Student: The target is a bacterial type II toxin-antitoxin system RelE/ParE family toxin: MLSETFEVQFTDEAIANYDRLDADMKRRVNTALNTLVNNPLFGPNITKLHGRYAGLYRYRVGRYRIIYRIDKQHRKCIIRGIRTRGKAYAP

The starting nanobody, numbered sequentially, is: EVQLVESGGGLVQPGGSLRLSCAASGGRISFYPMGWFRQAPGKEREFVAAIFQILGSIAYADSVKGRFTISADNSKNTAYLQMNSLKPEDTAVYYCAKIGAFGADDWGQGTLVTVSS

Predicted starting complex, target first:
């Protein structure tokens, strides 16, 4: 089965972040991940990061940010963290 | 990399049931899409069913809809394929696999299901 979408992968830290979310936030994050699978590059909640965080993106989900990297060659969206705005770097 | 081990295959009469298991290691099965595929003798491997839990996604091949059910038990990191109303046409080696952007990869070794009258 060949797919034109992105494969979502999680780092160990991102999994730990996910596990700490309550049920409502998990549902919202799951919806966001479905959006990222289809288009991780552009969207109203997506910001490309710059400076010392160049190569990373963030997706806003309420007070949380999904921090991720895109590997275009392998069509992977690697989730690096899911943290509140105060703990996620926001350039 | 995910490692997958299938079990539960065997010989069953038409109309019977079997449950296949796919025990996973190297990652949590709720966080990636995984599926069941099968290969009958002399035929190409074909899709049977898939599940991606965090996206709430389940899919079945038309030939098995209503008869087969894919599920998972996250506490055992194991996916299941419940096969009911089995037919001789379901005879195949069944494989589980992680589904990536370019199709299935990280295959198990397979488990043989034989449905014969």
């Amino acid at each position: 089965m060949l797919s034109e979408t992105f494969e979502v992968q999680f780092t160990d830290e991102a999994i730990a972040n996910y596990d700490r979310l309550d049920a409502d936030m998990k549902r919202r994050v799951n919806t966001a991940l479905n959006t990222l699978v289809n288009n991780p590059l552009f969207g109203p909640n997506i910001t490309k990061l710059h400076g010392r965080y160049a190569g990373l993106y963030r997706y806003r989900v309420g007070r949380y940010r999904i921090i991720y990297r895109i590997d275009k060659q392998h069509r992977k969206c690697i989730i690096r963290g899911i943290r509140t705005r105060g703990k996620a770097y926001a350039p | 990399e995910v490692q997958l081990v299938e079990s539960g295959g065997g010989l069953v009469q038409p109309g019977g049931s079997l449950r296949l298991s796919c025990a996973a290691s190297g990652g949590r099965i709720s966080f990636y899409p995984m599926g069941w595929f099968r290969q009958a003798p002399g035929k190409e491997r074909e899709f049977v069913a898939a599940i991606f839990q965090i996206l709430g996604s389940i899919a079945y091949a038309d030939s098995v809809k209503g008869r087969f059910t894919i599920s998972a038990d996250n506490s055992k990191n194991t996916a299941y394929l419940q096969m009911n109303s089995l037919k001789p046409e379901d005879t195949a080696v069944y494989y589980c696999a992680k589904i990536g952007a370019f199709g299935a990869d990280d295959w198990g070794q397979g488990t043989l299901v034989t449905v014969s009258s």

Tutor: Every structure and every effect on binding here comes from computation rather than measurement.

Student: What does M34V/S57R/I99L do to the nanobody?

Tutor: The start has no reliable pose, so the old contacts are unknown. Predicted binding is improved, and this becomes the working design. R57 in CDR2 hydrogen-bonds to target N34, L99 in CDR3 rests against target M1, and V34 makes no lasting contact. Either new contact may help anchor the binder.

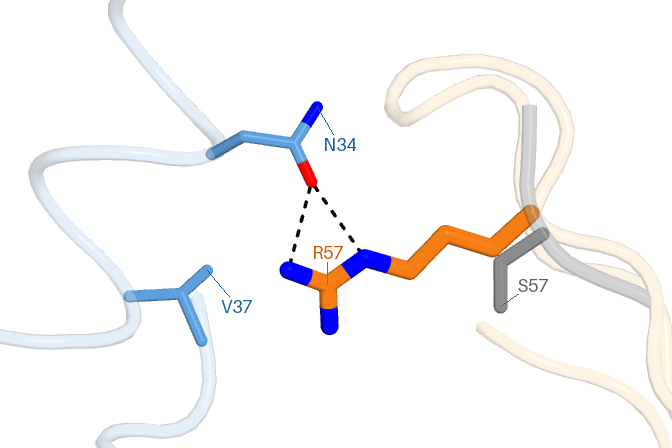
S57R near target N34 and V37, with old side chains gray, new ones orange and target residues blue. Each close-up shows one of several predicted models, with close polar atoms joined by dashes; the text goes by what most predictions agree on, which may be fewer bonds.

Student: What about R28F in CDR1?

Tutor: R28 lies against target I15 and forms a salt bridge with D19. Predicted binding is much weaker, and no dependable pose remains. Phenylalanine cannot pair with an acid, which probably explains the loss.

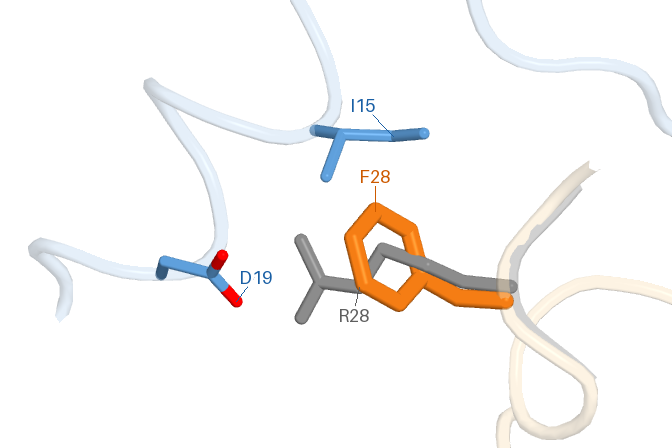
R28F near target I15 and D19.

Student: And F52N in CDR2?

Tutor: F52 has no consistent target contact. Predicted binding is essentially unchanged, so F52 stays. N52 makes no steady contact either, though binder I54 loses touch with target L33.

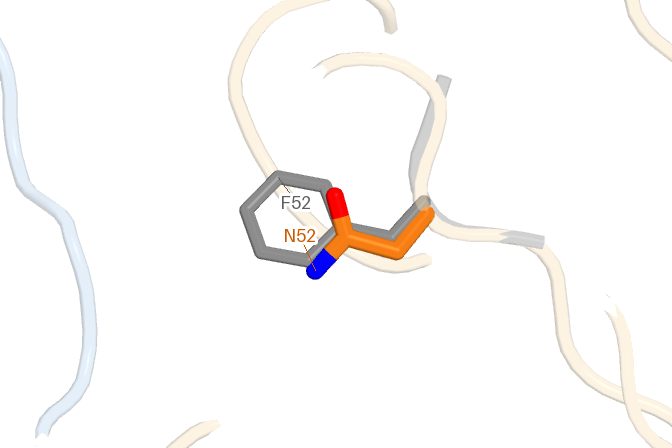
F52N, with no target residue close enough to draw.

Student: How does F31I/L55E/G100L fare?

Tutor: F31 nestles against target F10, I15 and Y18. L55 lies on target L33 and N34, its backbone hydrogen-bonding to N34, while G100 grazes target E7. Predicted binding is sharply reduced, with no trustworthy pose. Removing an aromatic ring, putting charge against a leucine or crowding the glycine site could each be responsible.

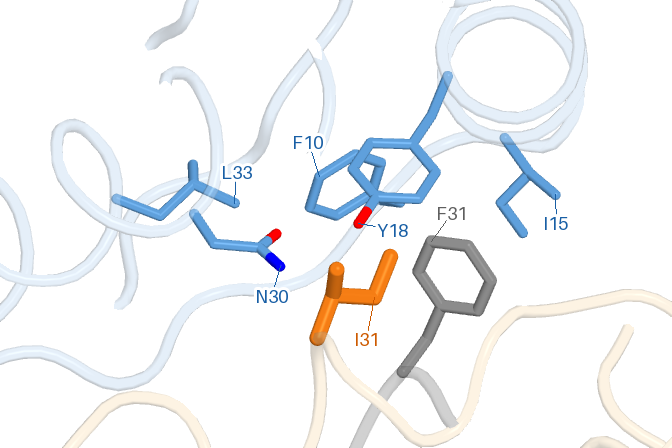
F31I near target F10, I15, Y18, N30 and L33.

Student: What happens with P33A/I54L?

Tutor: P33 has no stable contact. I54 sits against target F10, Y18 and L33, with a backbone hydrogen bond to N30. The pair is predicted to boost binding and joins the working design. L54 keeps those contacts except L33, and A33 brushes target L2 and E4. Binder A50 and R57 now reach target L2, and R57 bonds to the S3 backbone. At target E7, binder A101 loses a backbone hydrogen bond, but D105's repelling charge is no longer close. A better fit to the target's N-terminus may explain the gain, though neither substitution is isolated.

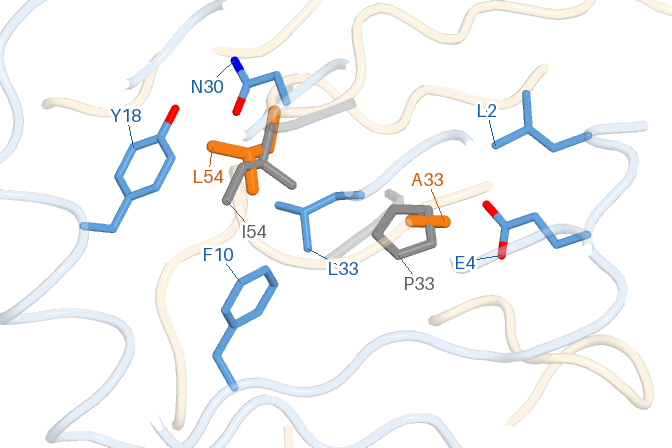
I54L and P33A near target L2, E4, F10, Y18, N30 and L33.

Student: How does R28F behave on this background?

Tutor: R28 still meets target I15 and D19. Predicted binding again drops steeply and the pose becomes uncertain, suggesting that the salt bridge still matters.

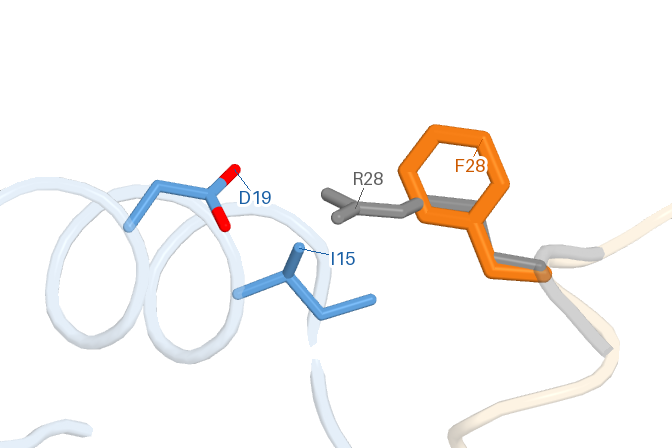
R28F overlaid on the earlier pose, near target I15 and D19.

Student: What of F52M/L54F/R57D?

Tutor: F52 skims target L2 and E4, L54 meets F10, Y18 and N30, and R57 engages L2, S3 and N34. Predicted binding is far weaker, without a reliable pose. Shortening residue 57 and reversing its charge is one plausible cause; extra bulk at 54 is another.

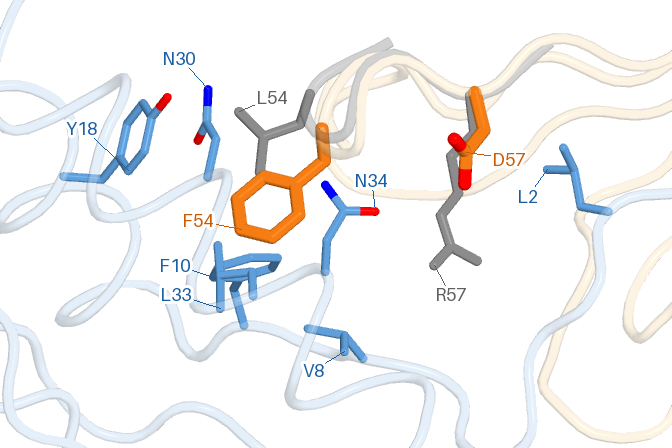
L54F and R57D overlaid on the earlier pose, near target L2, V8, F10, Y18, N30, L33 and N34.

Student: And L54Q/L55T/F102Y?

Tutor: The leucines cover target F10, Y18, L33 and N34, while F102 in CDR3 leans on target H74 and R75. This mutant is predicted to diminish binding greatly, and it has no clear pose. Polar groups probably suit the leucines' largely hydrophobic patch poorly, although the tyrosine may contribute.

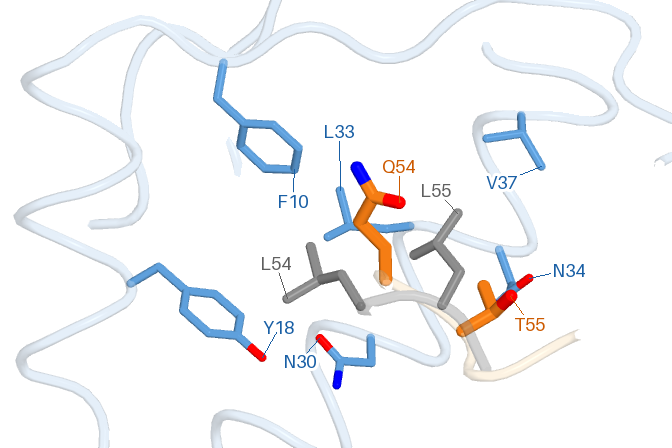
L54Q and L55T overlaid on the earlier pose, near target F10, Y18, N30, L33, N34 and V37.

Student: What does R57H/K98H/L99R do?

Tutor: R57 links target L2, S3 and N34, K98 forms a salt bridge with target E7, and L99 currently has no steady contact. Predicted binding is heavily reduced, and the pose shifts. H57 keeps only the N34 bond, H98 loses E7, and R99 lies against E7 instead. Binder F52 gains target V8, but binder F37, A50 and F102 let go of M1, L2 and R75, respectively. The new contacts apparently cannot make up for those lost.

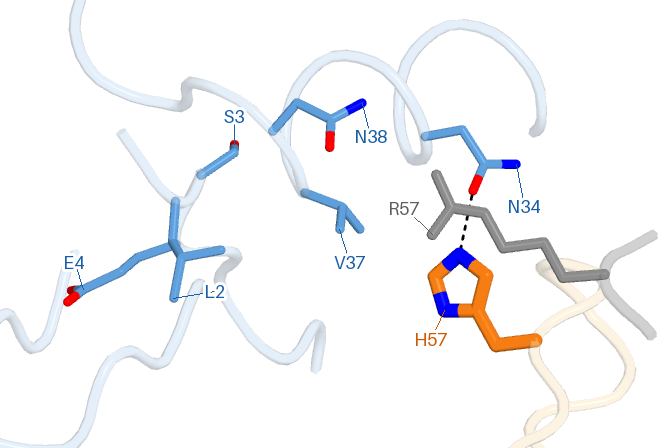
R57H near target L2, S3, E4, N34, V37 and N38.

Student: How about R28Y/L54M/L55N?

Tutor: R28 pairs with target D19, and the leucines lie over target F10, Y18, L33 and N34. Predicted binding falls a long way, with no credible pose. Losing the salt bridge might suffice, given R28F, but the leucine substitutions could add to it.

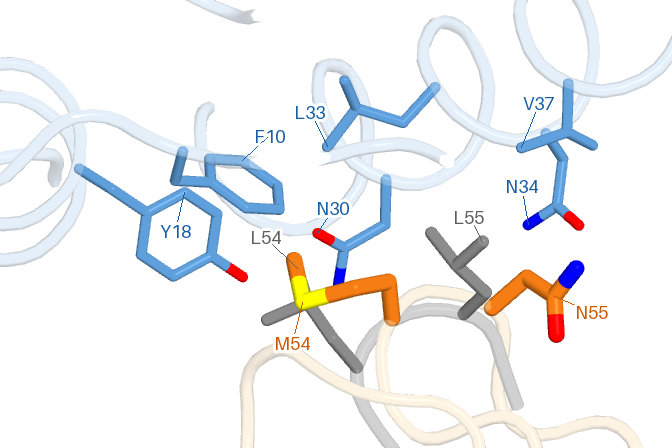
L54M and L55N overlaid on the earlier pose, near target F10, Y18, N30, L33, N34 and V37.

Student: What about R57F alone?

Tutor: R57 rests on target L2 and hydrogen-bonds to N34 and the S3 backbone. Predicted binding is much weaker. F57 makes no lasting contact, binder F37 and F47 lose target M1, and A50 loses L2. Arginine's hydrogen bonds may hold the target's N-terminus in place, which a phenyl ring cannot do.

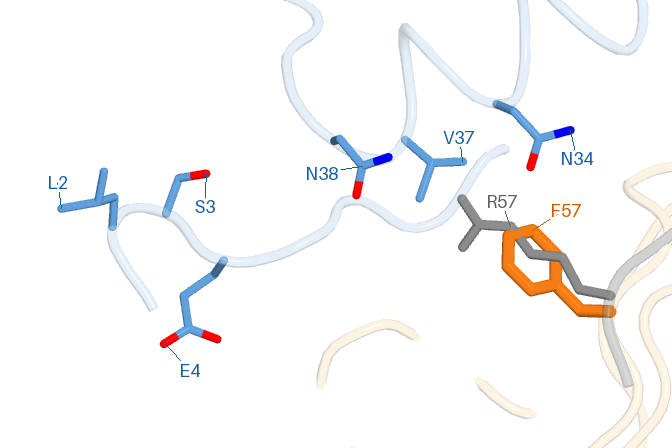
R57F near target L2, S3, E4, N34, V37 and N38.

Student: And R57S?

Tutor: This replaces the same link to target L2, S3 and N34 with the starting residue. Predicted binding is greatly reduced, leaving no dependable pose. Serine can hydrogen-bond but is probably too short to span these partners.

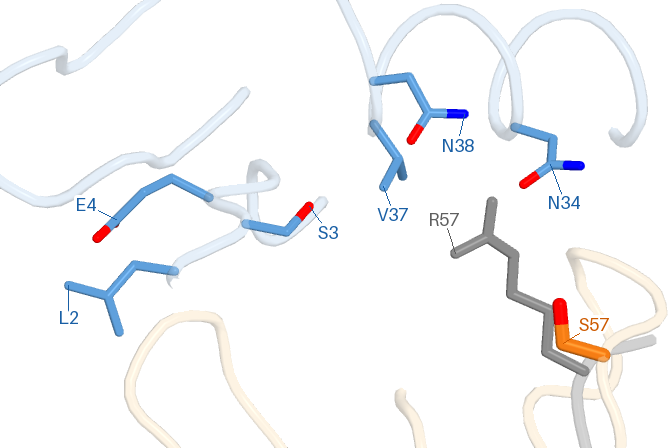
R57S overlaid on the earlier pose, near target L2, S3, E4, N34, V37 and N38.

Student: What comes of L54D/A101E?

Tutor: L54 sits against target F10 and Y18, and A101 against target R75. The pair is predicted to diminish binding severely, and the pose is unresolved. Burying aspartate against aromatic rings is likely costly, and glutamate may not fit at 101 despite the nearby arginine.

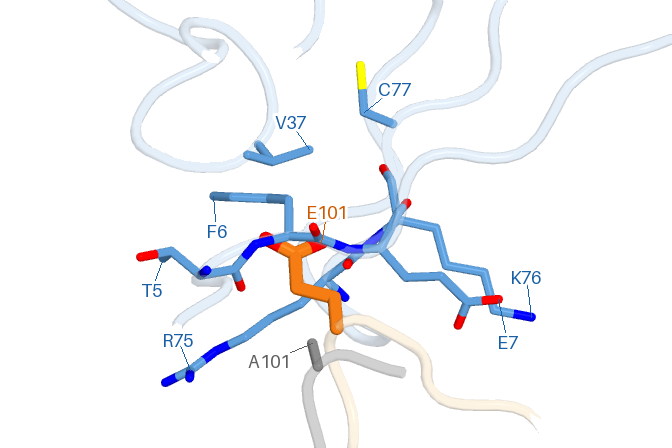
A101E overlaid on the earlier pose, near target T5, F6, E7, V37, R75, K76 and C77.

Student: Does I51L in CDR2 matter?

Tutor: I51 only grazes target L2. Predicted binding is weaker, so I51 stays. L51 has no steady contact, while binder L54 gains target L33. These small changes do not explain the result.

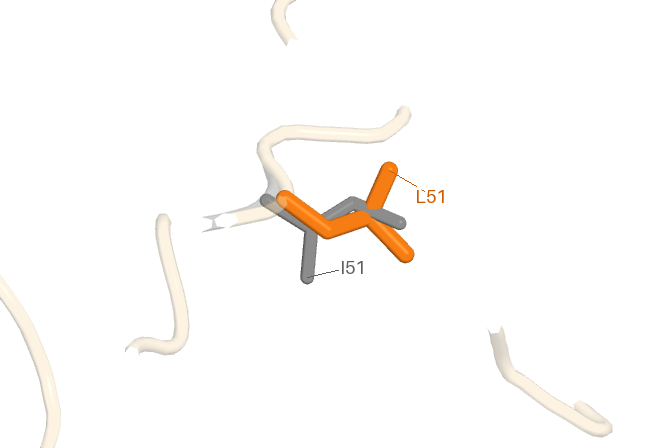
I51L, with no target residue close enough to draw.

Student: What about F52E/R57N/F102L?

Tutor: F52 brushes target L2 and E4, R57 joins L2, S3 and N34, and F102 lies on H74 and R75. Predicted binding is far weaker, with no reliable pose. Losing R57 is a likely cause, given its single substitutions, and E52 might also repel target E4.

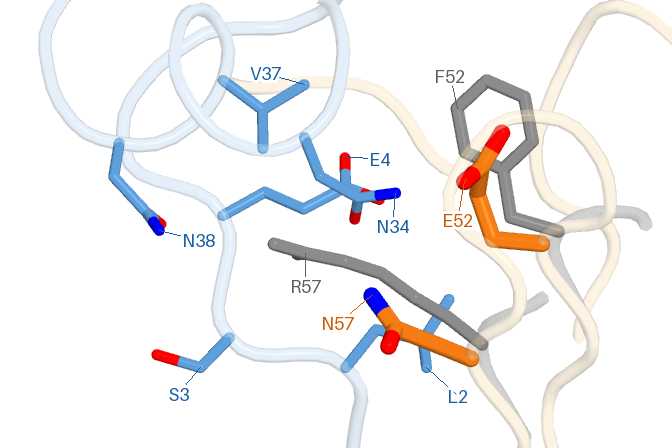
R57N and F52E overlaid on the earlier pose, near target L2, S3, E4, N34, V37 and N38.

Student: And L55N by itself?

Tutor: L55 lies against target L33 and N34, with a backbone bond to N34. Predicted binding is sharply reduced, and no clear pose emerges. Asparagine could offer the same backbone bond, so leucine's hydrophobic side chain seems to be what counts.

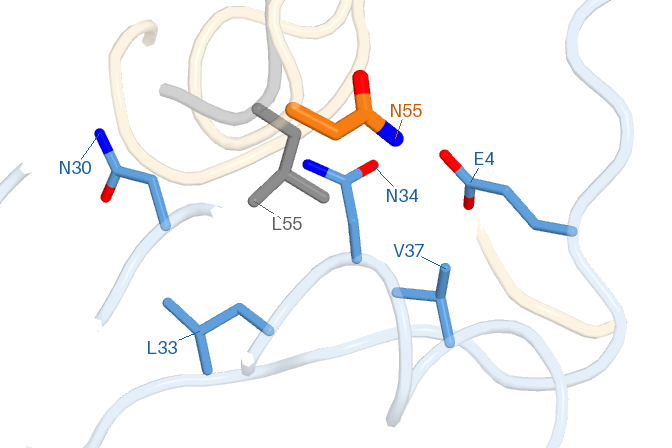
L55N overlaid on the earlier pose, near target E4, N30, L33, N34 and V37.

Student: How does A59G/F102L fare?

Tutor: A59 lightly touches target M1 and L2, and F102 rests on target H74 and R75. Predicted binding is stronger, and both enter the working design. G59 still brushes L2, and L102 keeps H74 and R75, so an aromatic ring seems unnecessary there. The contacts do not reveal which substitution helps or why.

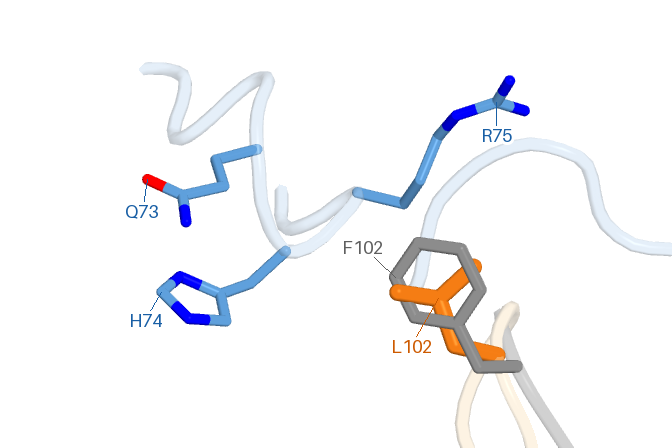
F102L near target Q73, H74 and R75.

Student: What does L99V do?

Tutor: L99 now just skims target M1 and E7. With valine, predicted binding is improved, and the working design takes it on. V99 sits more firmly against M1, suggesting that the shorter, branched side chain fits the methionine better.

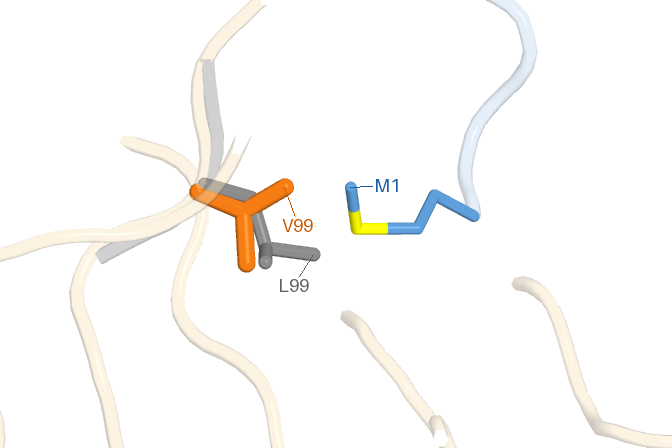
L99V near target M1.

Student: And I29L/S30K in CDR1?

Tutor: Neither old residue has a steady contact. Predicted binding is about the same, so the pair is not kept. L29 stays off the target, K30 grazes target Y18, and binder L54 now rests against target N30, all apparently to little effect.

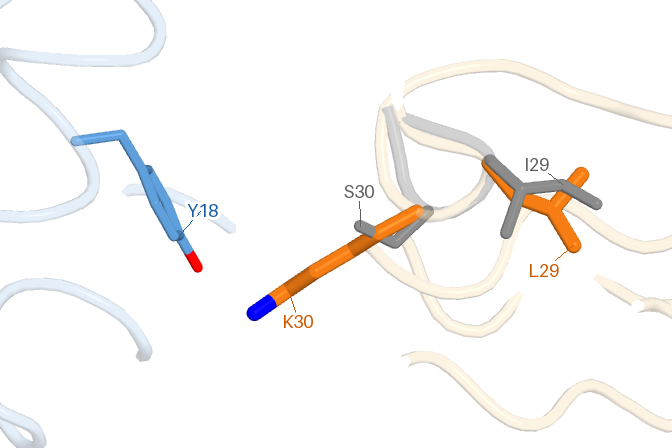
S30K and I29L near target Y18.

Student: Which design comes out best?

Tutor: The one carrying P33A/M34V/I54L/S57R/A59G/I99V/F102L, with a confidently modelled interface and far stronger predicted binding than the start: EVQLVESGGGLVQPGGSLRLSCAASGGRISFYAVGWFRQAPGKEREFVAAIFQLLGRIGYADSVKGRFTISADNSKNTAYLQMNSLKPEDTAVYYCAKVGALGADDWGQGTLVTVSS

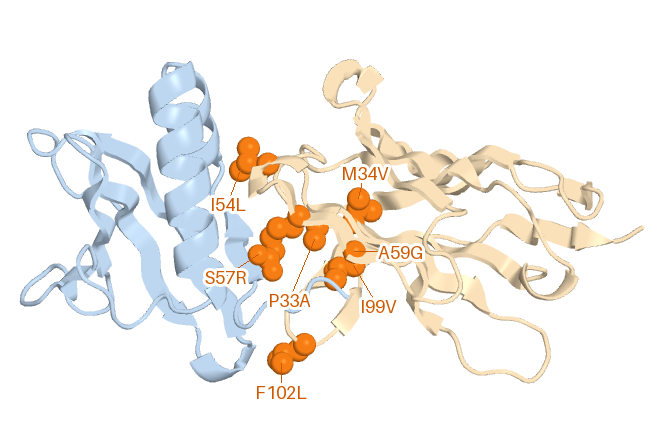
The final complex, with the target pale blue, the binder pale orange and side chains that differ from the start as orange spheres.

Student: What does this target want from a binder?

Tutor: The predictions favor hydrophobic cover for target F10, I15, Y18 and L33, supplied by binder F31, L54 and L55, with backbone bonds from the leucines to target N30 and N34. They favor positive partners for the target's acids: R28 for D19 and K98 for E7. Binder R57 supplies a long hydrogen-bond donor linking target N34 to the N-terminus, finally through the L2 backbone. Nonpolar binder residues complete the fit, with F37, F47 and V99 on target M1, A50 on L2, A101 on F6, and L102 on H74 and R75.

The clearest things to avoid are replacing R28 or R57 and making position 55 polar. Keeping I51 is also favored. The case for F31, K98 and a nonpolar residue at 54 is less certain, because they only changed alongside other substitutions.